Researcher: The target is a DUF4249 family protein from Bacteroidota, possibly a single domain of it: MKHYLIIFLSCFFISCDPEENDLGPNFIDPNPNDVEIRIKNKTSYLLDSVYINTSGGESLYGNLSLFERSSYSSFRFAYPIFNIKFKVAEKKFSYTPASYDGEEKIANGKYTLEISEIDTSAISFSYFLNED

The starting nanobody is: QVQLVESGGGLVQAGGSLRLSCAASGYTSNILVVGWFRQAPGKEREGVAAMEISDGETLYADSVKGRFTISRDKGKNTVYLQMDSLKPEDTATYYCAAEVRLSGPDTERQWGQGTQVTVSS

A model of the two together, with the target as the first chain:
Amino acid sequence: MKHYLIIFLSCFFISCDPEENDLGPNFIDPNPNDVEIRIKNKTSYLLDSVYINTSGGESLYGNLSLFERSSYSSFRFAYPIFNIKFKVAEKKFSYTPASYDGEEKIANGKYTLEISEIDTSAISFSYFLNED
Amino acid sequence: QVQLVESGGGLVQAGGSLRLSCAASGYTSNILVVGWFRQAPGKEREGVAAMEISDGETLYADSVKGRFTISRDKGKNTVYLQMDSLKPEDTATYYCAAEVRLSGPDTERQWGQGTQVTVSS
């Protein structure tokens, strides 16, 4: 199946005329937003600017106090691993998968990403994705 | 459907101790987590201590580790915060909060009304 990348290749034209400003009645979204993920802070730290990118979307969850759960955000899809970023007292923490080779997309449904075991000296943390 | 009532706040000198209580009533079997939070005037609310009800796991903010202890009376729906070696910077309104199960995986946070703790130098 070919991926139709609707890119502004038409922006190489002189006018860059994006006449299509909606997807039209024939557009079919192959991955509706049926993966819901929330964050649970299982640490004693305030997590600042919590963010994930699942390749099926991205979301900024903001700040989470200890033991706090965020609201769910919706994504078109996700893998069991994905990009996670946050700060603790201005120190930046992140996890970025090297690749998704060999990973399968997780099933549609609701999930909680637990963040735990922060080490502010080593700049490390643990996480676990629970199906709800 | 869960009500939380804090008590035990007051005025204490630096180095002193207080014990806060959070009495829960209503459908308390739906409580998953109980925690203590505090807010000083002009500052953001911060988490102090919390307990996962199912296994008793606890977490503390770094600023209170070794000085504060969260505990639970299993025979009563009461969670405590023992605050020892109090400092003026512990002065705040202290709130009890609970994460409560609604249906399926959904939860909500319920808050008490707060109790004032003032630590004089």

How does it sit?

Modeller: All structures and binding effects here are computed and await experimental testing. Numbering is sequential along each chain, not by an antibody scheme. The binder's V33, A50 and L59 gather around the target's loop residue F67. Its E52, E57, E99 and D106 form salt bridges with the target's K40, K42, R69 and K110, respectively. Framework residues add hydrogen bonds to the target's S44, Y45 and S65.

Researcher: The first step combines E52L in CDR2 with P105G and R109Y in CDR3. What happens?

Modeller: It is predicted to bind far worse, so the start remains our reference, the best design so far. E52 paired with the target's K40, P105 contacted R38 and D132, and R109 lay against E68. The variant has no reliable placement, and no single swap can be blamed.

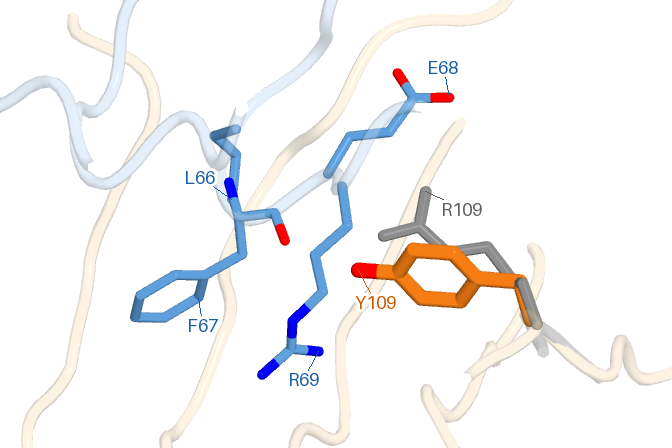
R109Y overlaid on the earlier pose near target L66, F67, E68 and R69, with the old side chain gray, the new one orange and target residues blue. Each close-up shows one of several predicted models, with close polar atoms joined by dashes; some don't hold up in repeat predictions, and the text doesn't count them.

Researcher: What about L59Y, in CDR2?

Modeller: Predicted affinity is much lower. Leucine rested against the target's K42, T43 and F67, whereas with tyrosine no dependable pose emerges. The ring may be too bulky for that space.

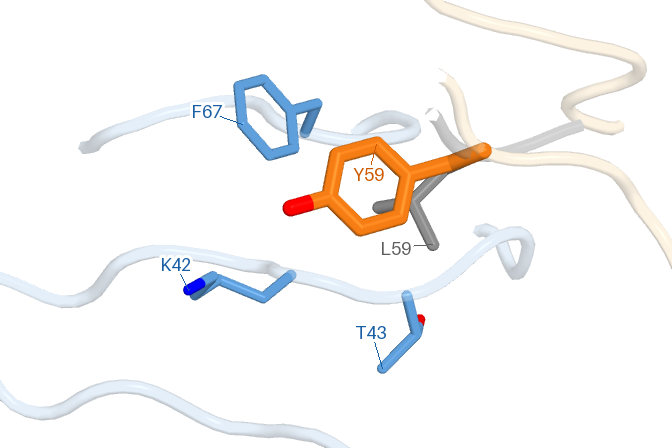
L59Y with target K42, T43 and F67.

Researcher: And A50L and E57W in CDR2, plus T107R in CDR3?

Modeller: Together they are predicted to diminish binding sharply, leaving the pose uncertain. A50 touched the target's F67, E57 paired with K42, and T107 grazed R38 and R69. Crowding, a lost salt bridge or repulsion between arginines could each contribute.

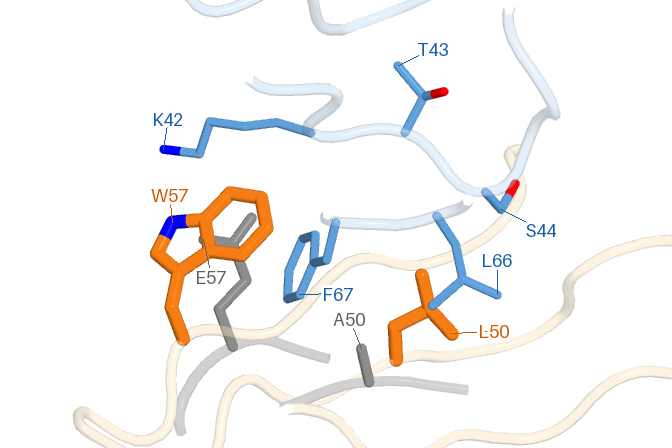
A50L and E57W with target K42, T43, S44, L66 and F67.

Researcher: What do T58I and L59A in CDR2 do alongside D106Y in CDR3?

Modeller: This variant is predicted to bind better and becomes the reference. A59 nestles against the target's S44, L66 and F67, leaving leucine's contacts with K42 and T43. Y106 trades the salt bridge to K110 for a hydrogen bond, and lies against both K110 and Y72. I58 brushes F67, where threonine had no steady contact. Elsewhere, the binder's E57 exchanges its K42 salt bridge for contact with F67, and R109 leaves E68. A closer fit may outweigh the lost charge pairs, but the swaps share the credit.

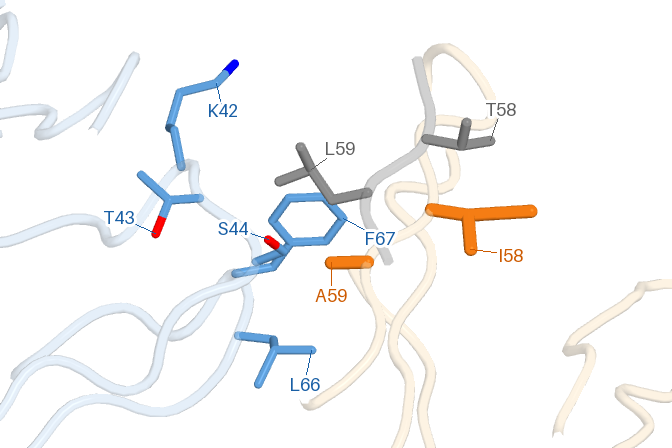
L59A and T58I with target K42, T43, S44, L66 and F67.

Researcher: How does E52D fare, keeping the charge?

Modeller: Predicted affinity drops steeply, and the binder has no trustworthy pose. E52 reached the target's K40 while lying against F67. Aspartate is one methylene shorter and perhaps cannot do both.

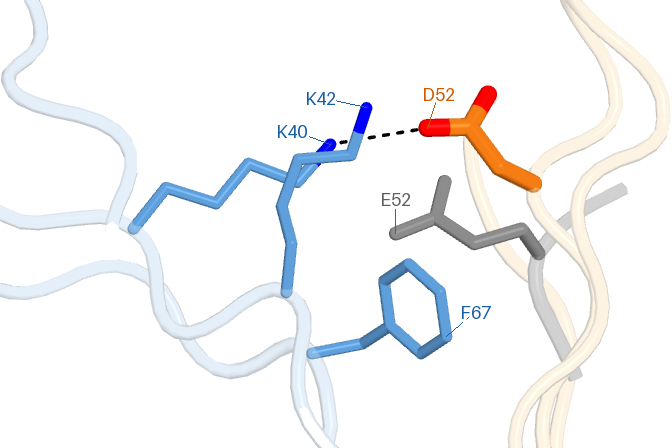
E52D with target K40, K42 and F67.

Researcher: Suppose we combine I58L, A59R and Y106D.

Modeller: That is predicted to bind much worse, with no clear placement. I58 only skimmed the target's F67, but arginine puts bulk and positive charge where A59 fitted, near K42. Aspartate also removes the ring that met Y72 and K110. Their separate effects are unknown.

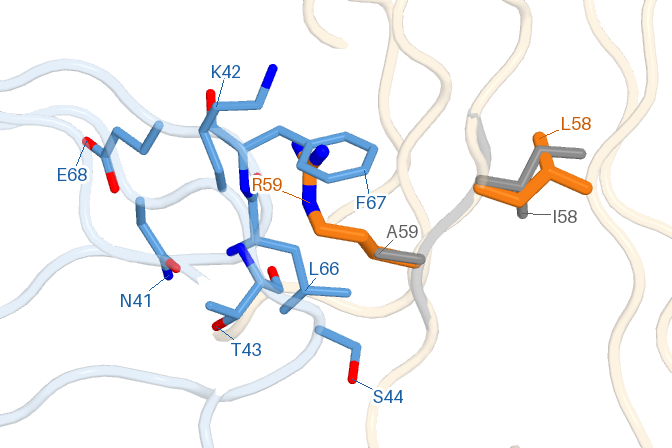
A59R and I58L overlaid on the earlier pose near target K42, S44, L66 and F67.

Researcher: What about a hydrophobic swap, E52V?

Modeller: It is predicted to diminish binding greatly, and the pose is unresolved. Valine might suit the target's F67, but it cannot replace glutamate's salt bridge to K40. Taken with E52D, this suggests that both charge and reach matter.

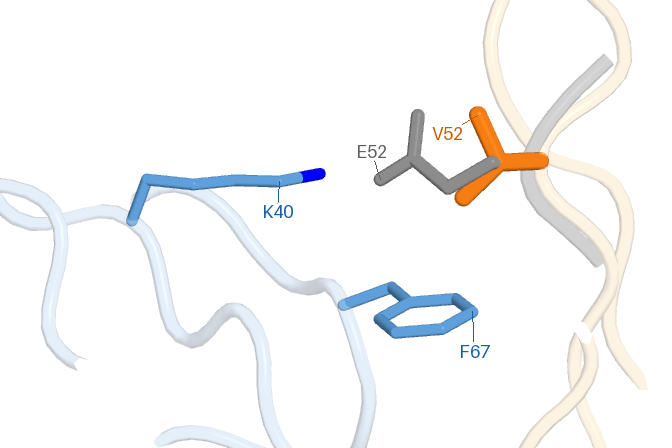
E52V overlaid on the earlier pose near target K40 and F67.

Researcher: And E99V, in CDR3?

Modeller: Predicted affinity is far lower. E99 lay along the target's R69 and paired with its charge. Short, neutral valine cannot form that pair, which may be why no convincing complex appears.

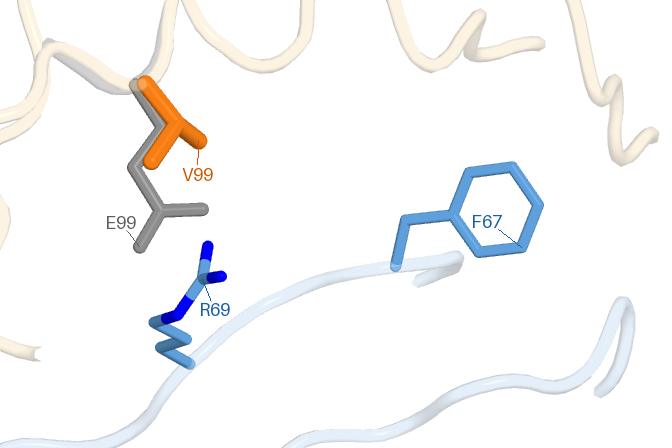
E99V overlaid on the earlier pose near target F67 and R69.

Researcher: How does the larger E99W compare with the reference?

Modeller: It too is predicted to bind far worse, without a settled pose. Tryptophan can stack against arginine in principle, but apparently does not replace the salt bridge to the target's R69. With small and large neutral residues both disfavored, charge is the likely requirement.

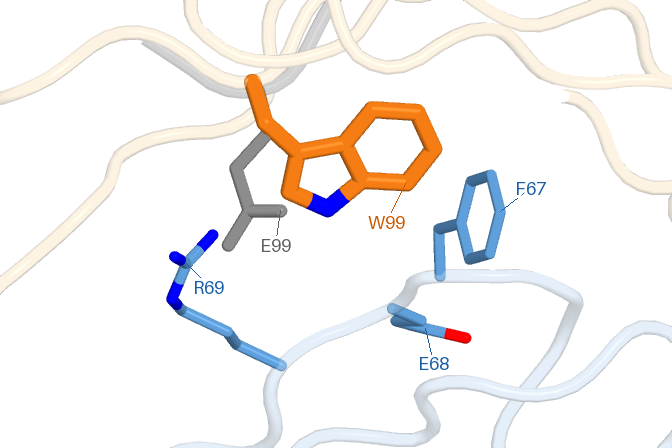
E99W overlaid on the earlier pose near target F67, E68 and R69.

Researcher: What does P105N do in CDR3?

Modeller: It is predicted to boost binding, and joins the reference. The backbone hydrogen bond to the target's R38 persists, while proline's contacts with Y72 and D132 disappear. The contacts don't explain the gain, though a less constrained loop is one possibility.

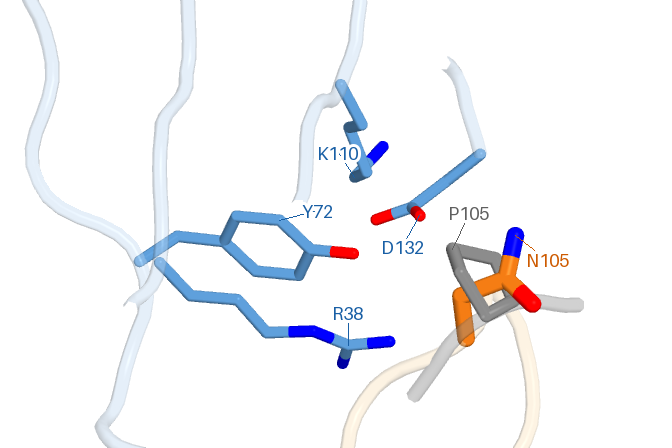
P105N with target R38, Y72, K110 and D132.

Researcher: Now E52Y, I58L and N105E together?

Modeller: Predicted affinity is much lower, and the placement is unreliable. Previously I58 grazed the target's F67, N105 bonded to R38 through the backbone, and E52 met K40 and F67. Losing that K40 salt bridge is a plausible cause, though this step doesn't isolate it.

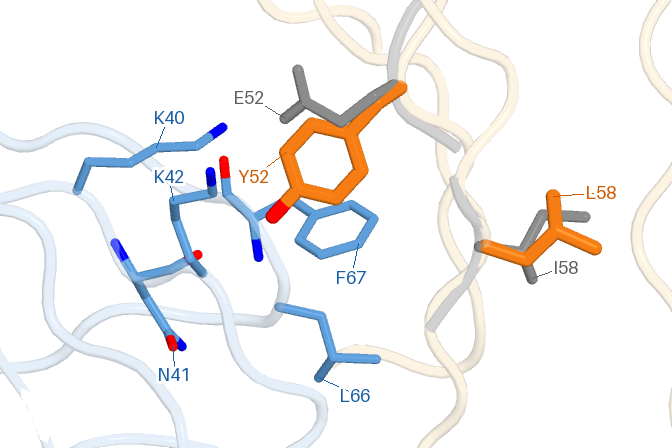
E52Y and I58L overlaid on the earlier pose near target K40, K42, L66 and F67.

Researcher: What happens with V33W, in CDR1?

Modeller: The swap is predicted to diminish binding severely. Valine sat against the target's F67, and tryptophan yields no credible pose. There is probably too little room for its double ring.

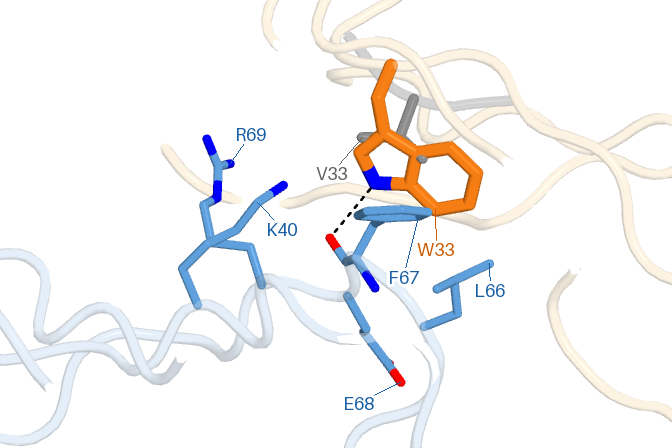
V33W overlaid on the earlier pose near target K40, L66, F67, E68 and R69.

Researcher: And E57D, in CDR2?

Modeller: Predicted binding is essentially unchanged, so the reference keeps glutamate. Either acid rests against the target's F67. Neither forms a salt bridge at this stage, which may explain why length matters little.

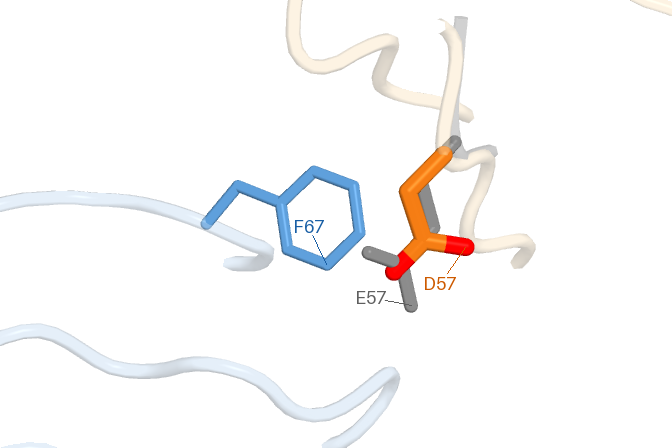
E57D with target F67.

Researcher: What about M51W, also in CDR2?

Modeller: Predicted affinity is higher, making this the new reference. Like methionine, tryptophan makes only glancing contact with the target's F67. However, the binder's E52, D55 and E57 all gain salt bridges to K42. The effect seems indirect, with tryptophan perhaps positioning the loop so its acids converge on that lysine.

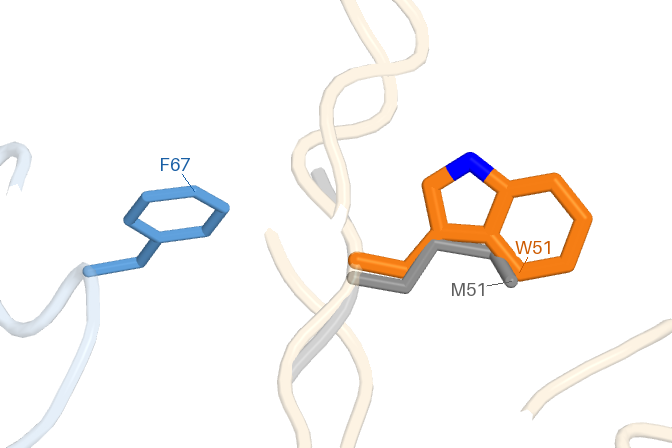
M51W with target F67.

Researcher: How does E52Y do alone on this reference?

Modeller: It is predicted to bind far worse, with no well-defined pose. E52 now pairs with both K40 and K42 of the target, besides touching F67. A neutral ring cannot form those salt bridges, which fits the preference for glutamate seen so far.

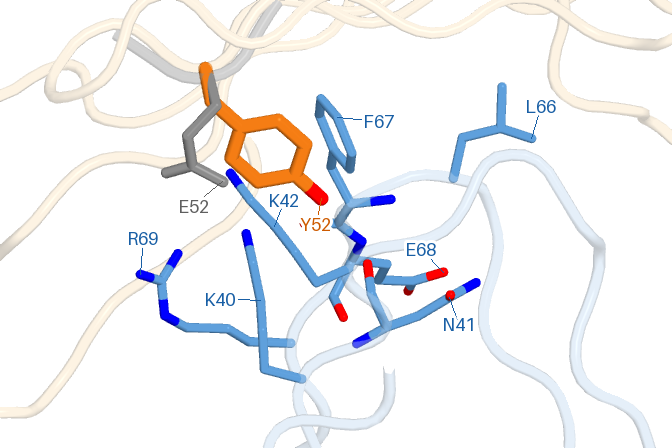
E52Y overlaid on the earlier pose near target K40, K42 and F67.

Researcher: And A59L, restoring the starting residue?

Modeller: Predicted affinity is far lower, so alanine stays. Leucine returns to the target's K42, T43 and F67, giving up alanine's contacts with S44 and L66. The binder's E52 and D55 also lose their salt bridges to K42. This isolates the value of alanine in this background and suggests that bulk here disturbs the charge pairing.

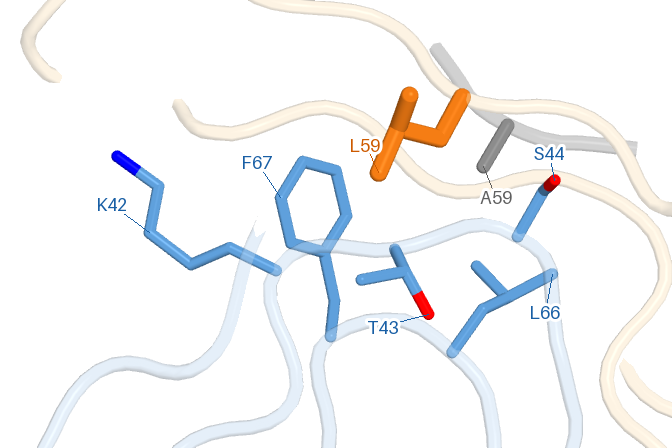
A59L with target K42, T43, S44, L66 and F67.

Researcher: Which design is best overall?

Modeller: The one carrying M51W, T58I, L59A, P105N and D106Y. It is predicted to bind far better than the start, with a confidently modelled interface. Its sequence is: QVQLVESGGGLVQAGGSLRLSCAASGYTSNILVVGWFRQAPGKEREGVAAWEISDGEIAYADSVKGRFTISRDKGKNTVYLQMDSLKPEDTATYYCAAEVRLSGNYTERQWGQGTQVTVSS

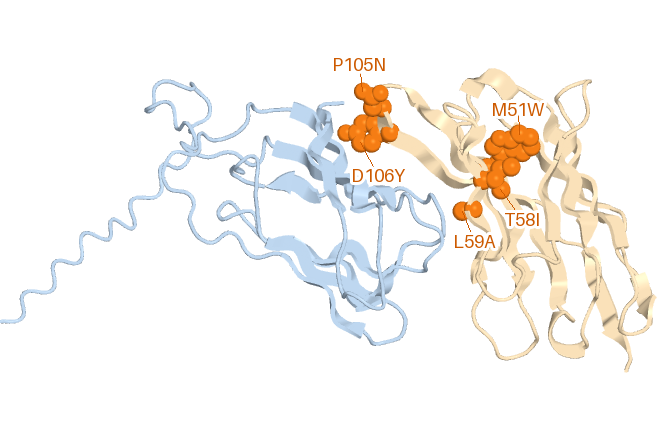
The whole final complex, with the target pale blue, the binder pale orange and side chains that differ from the start as orange spheres.

Researcher: So what does this target want from a binder?

Modeller: The predictions favor compact side chains around the target's F67, supplied by the binder's V33, A50 and A59, with acids facing the nearby positive charges. That means glutamate at 52 for K40 and K42, supported by D55 and E57 at K42, and glutamate at 99 for R69. They also favor W51, apparently for loop shape, and N105, for unclear reasons. Y106 lies against the target's Y72 and K110, although neither its contribution nor that of I58 is isolated. They argue against bulk at 33 or 59, shortening E52, and removing the charge at 52 or 99.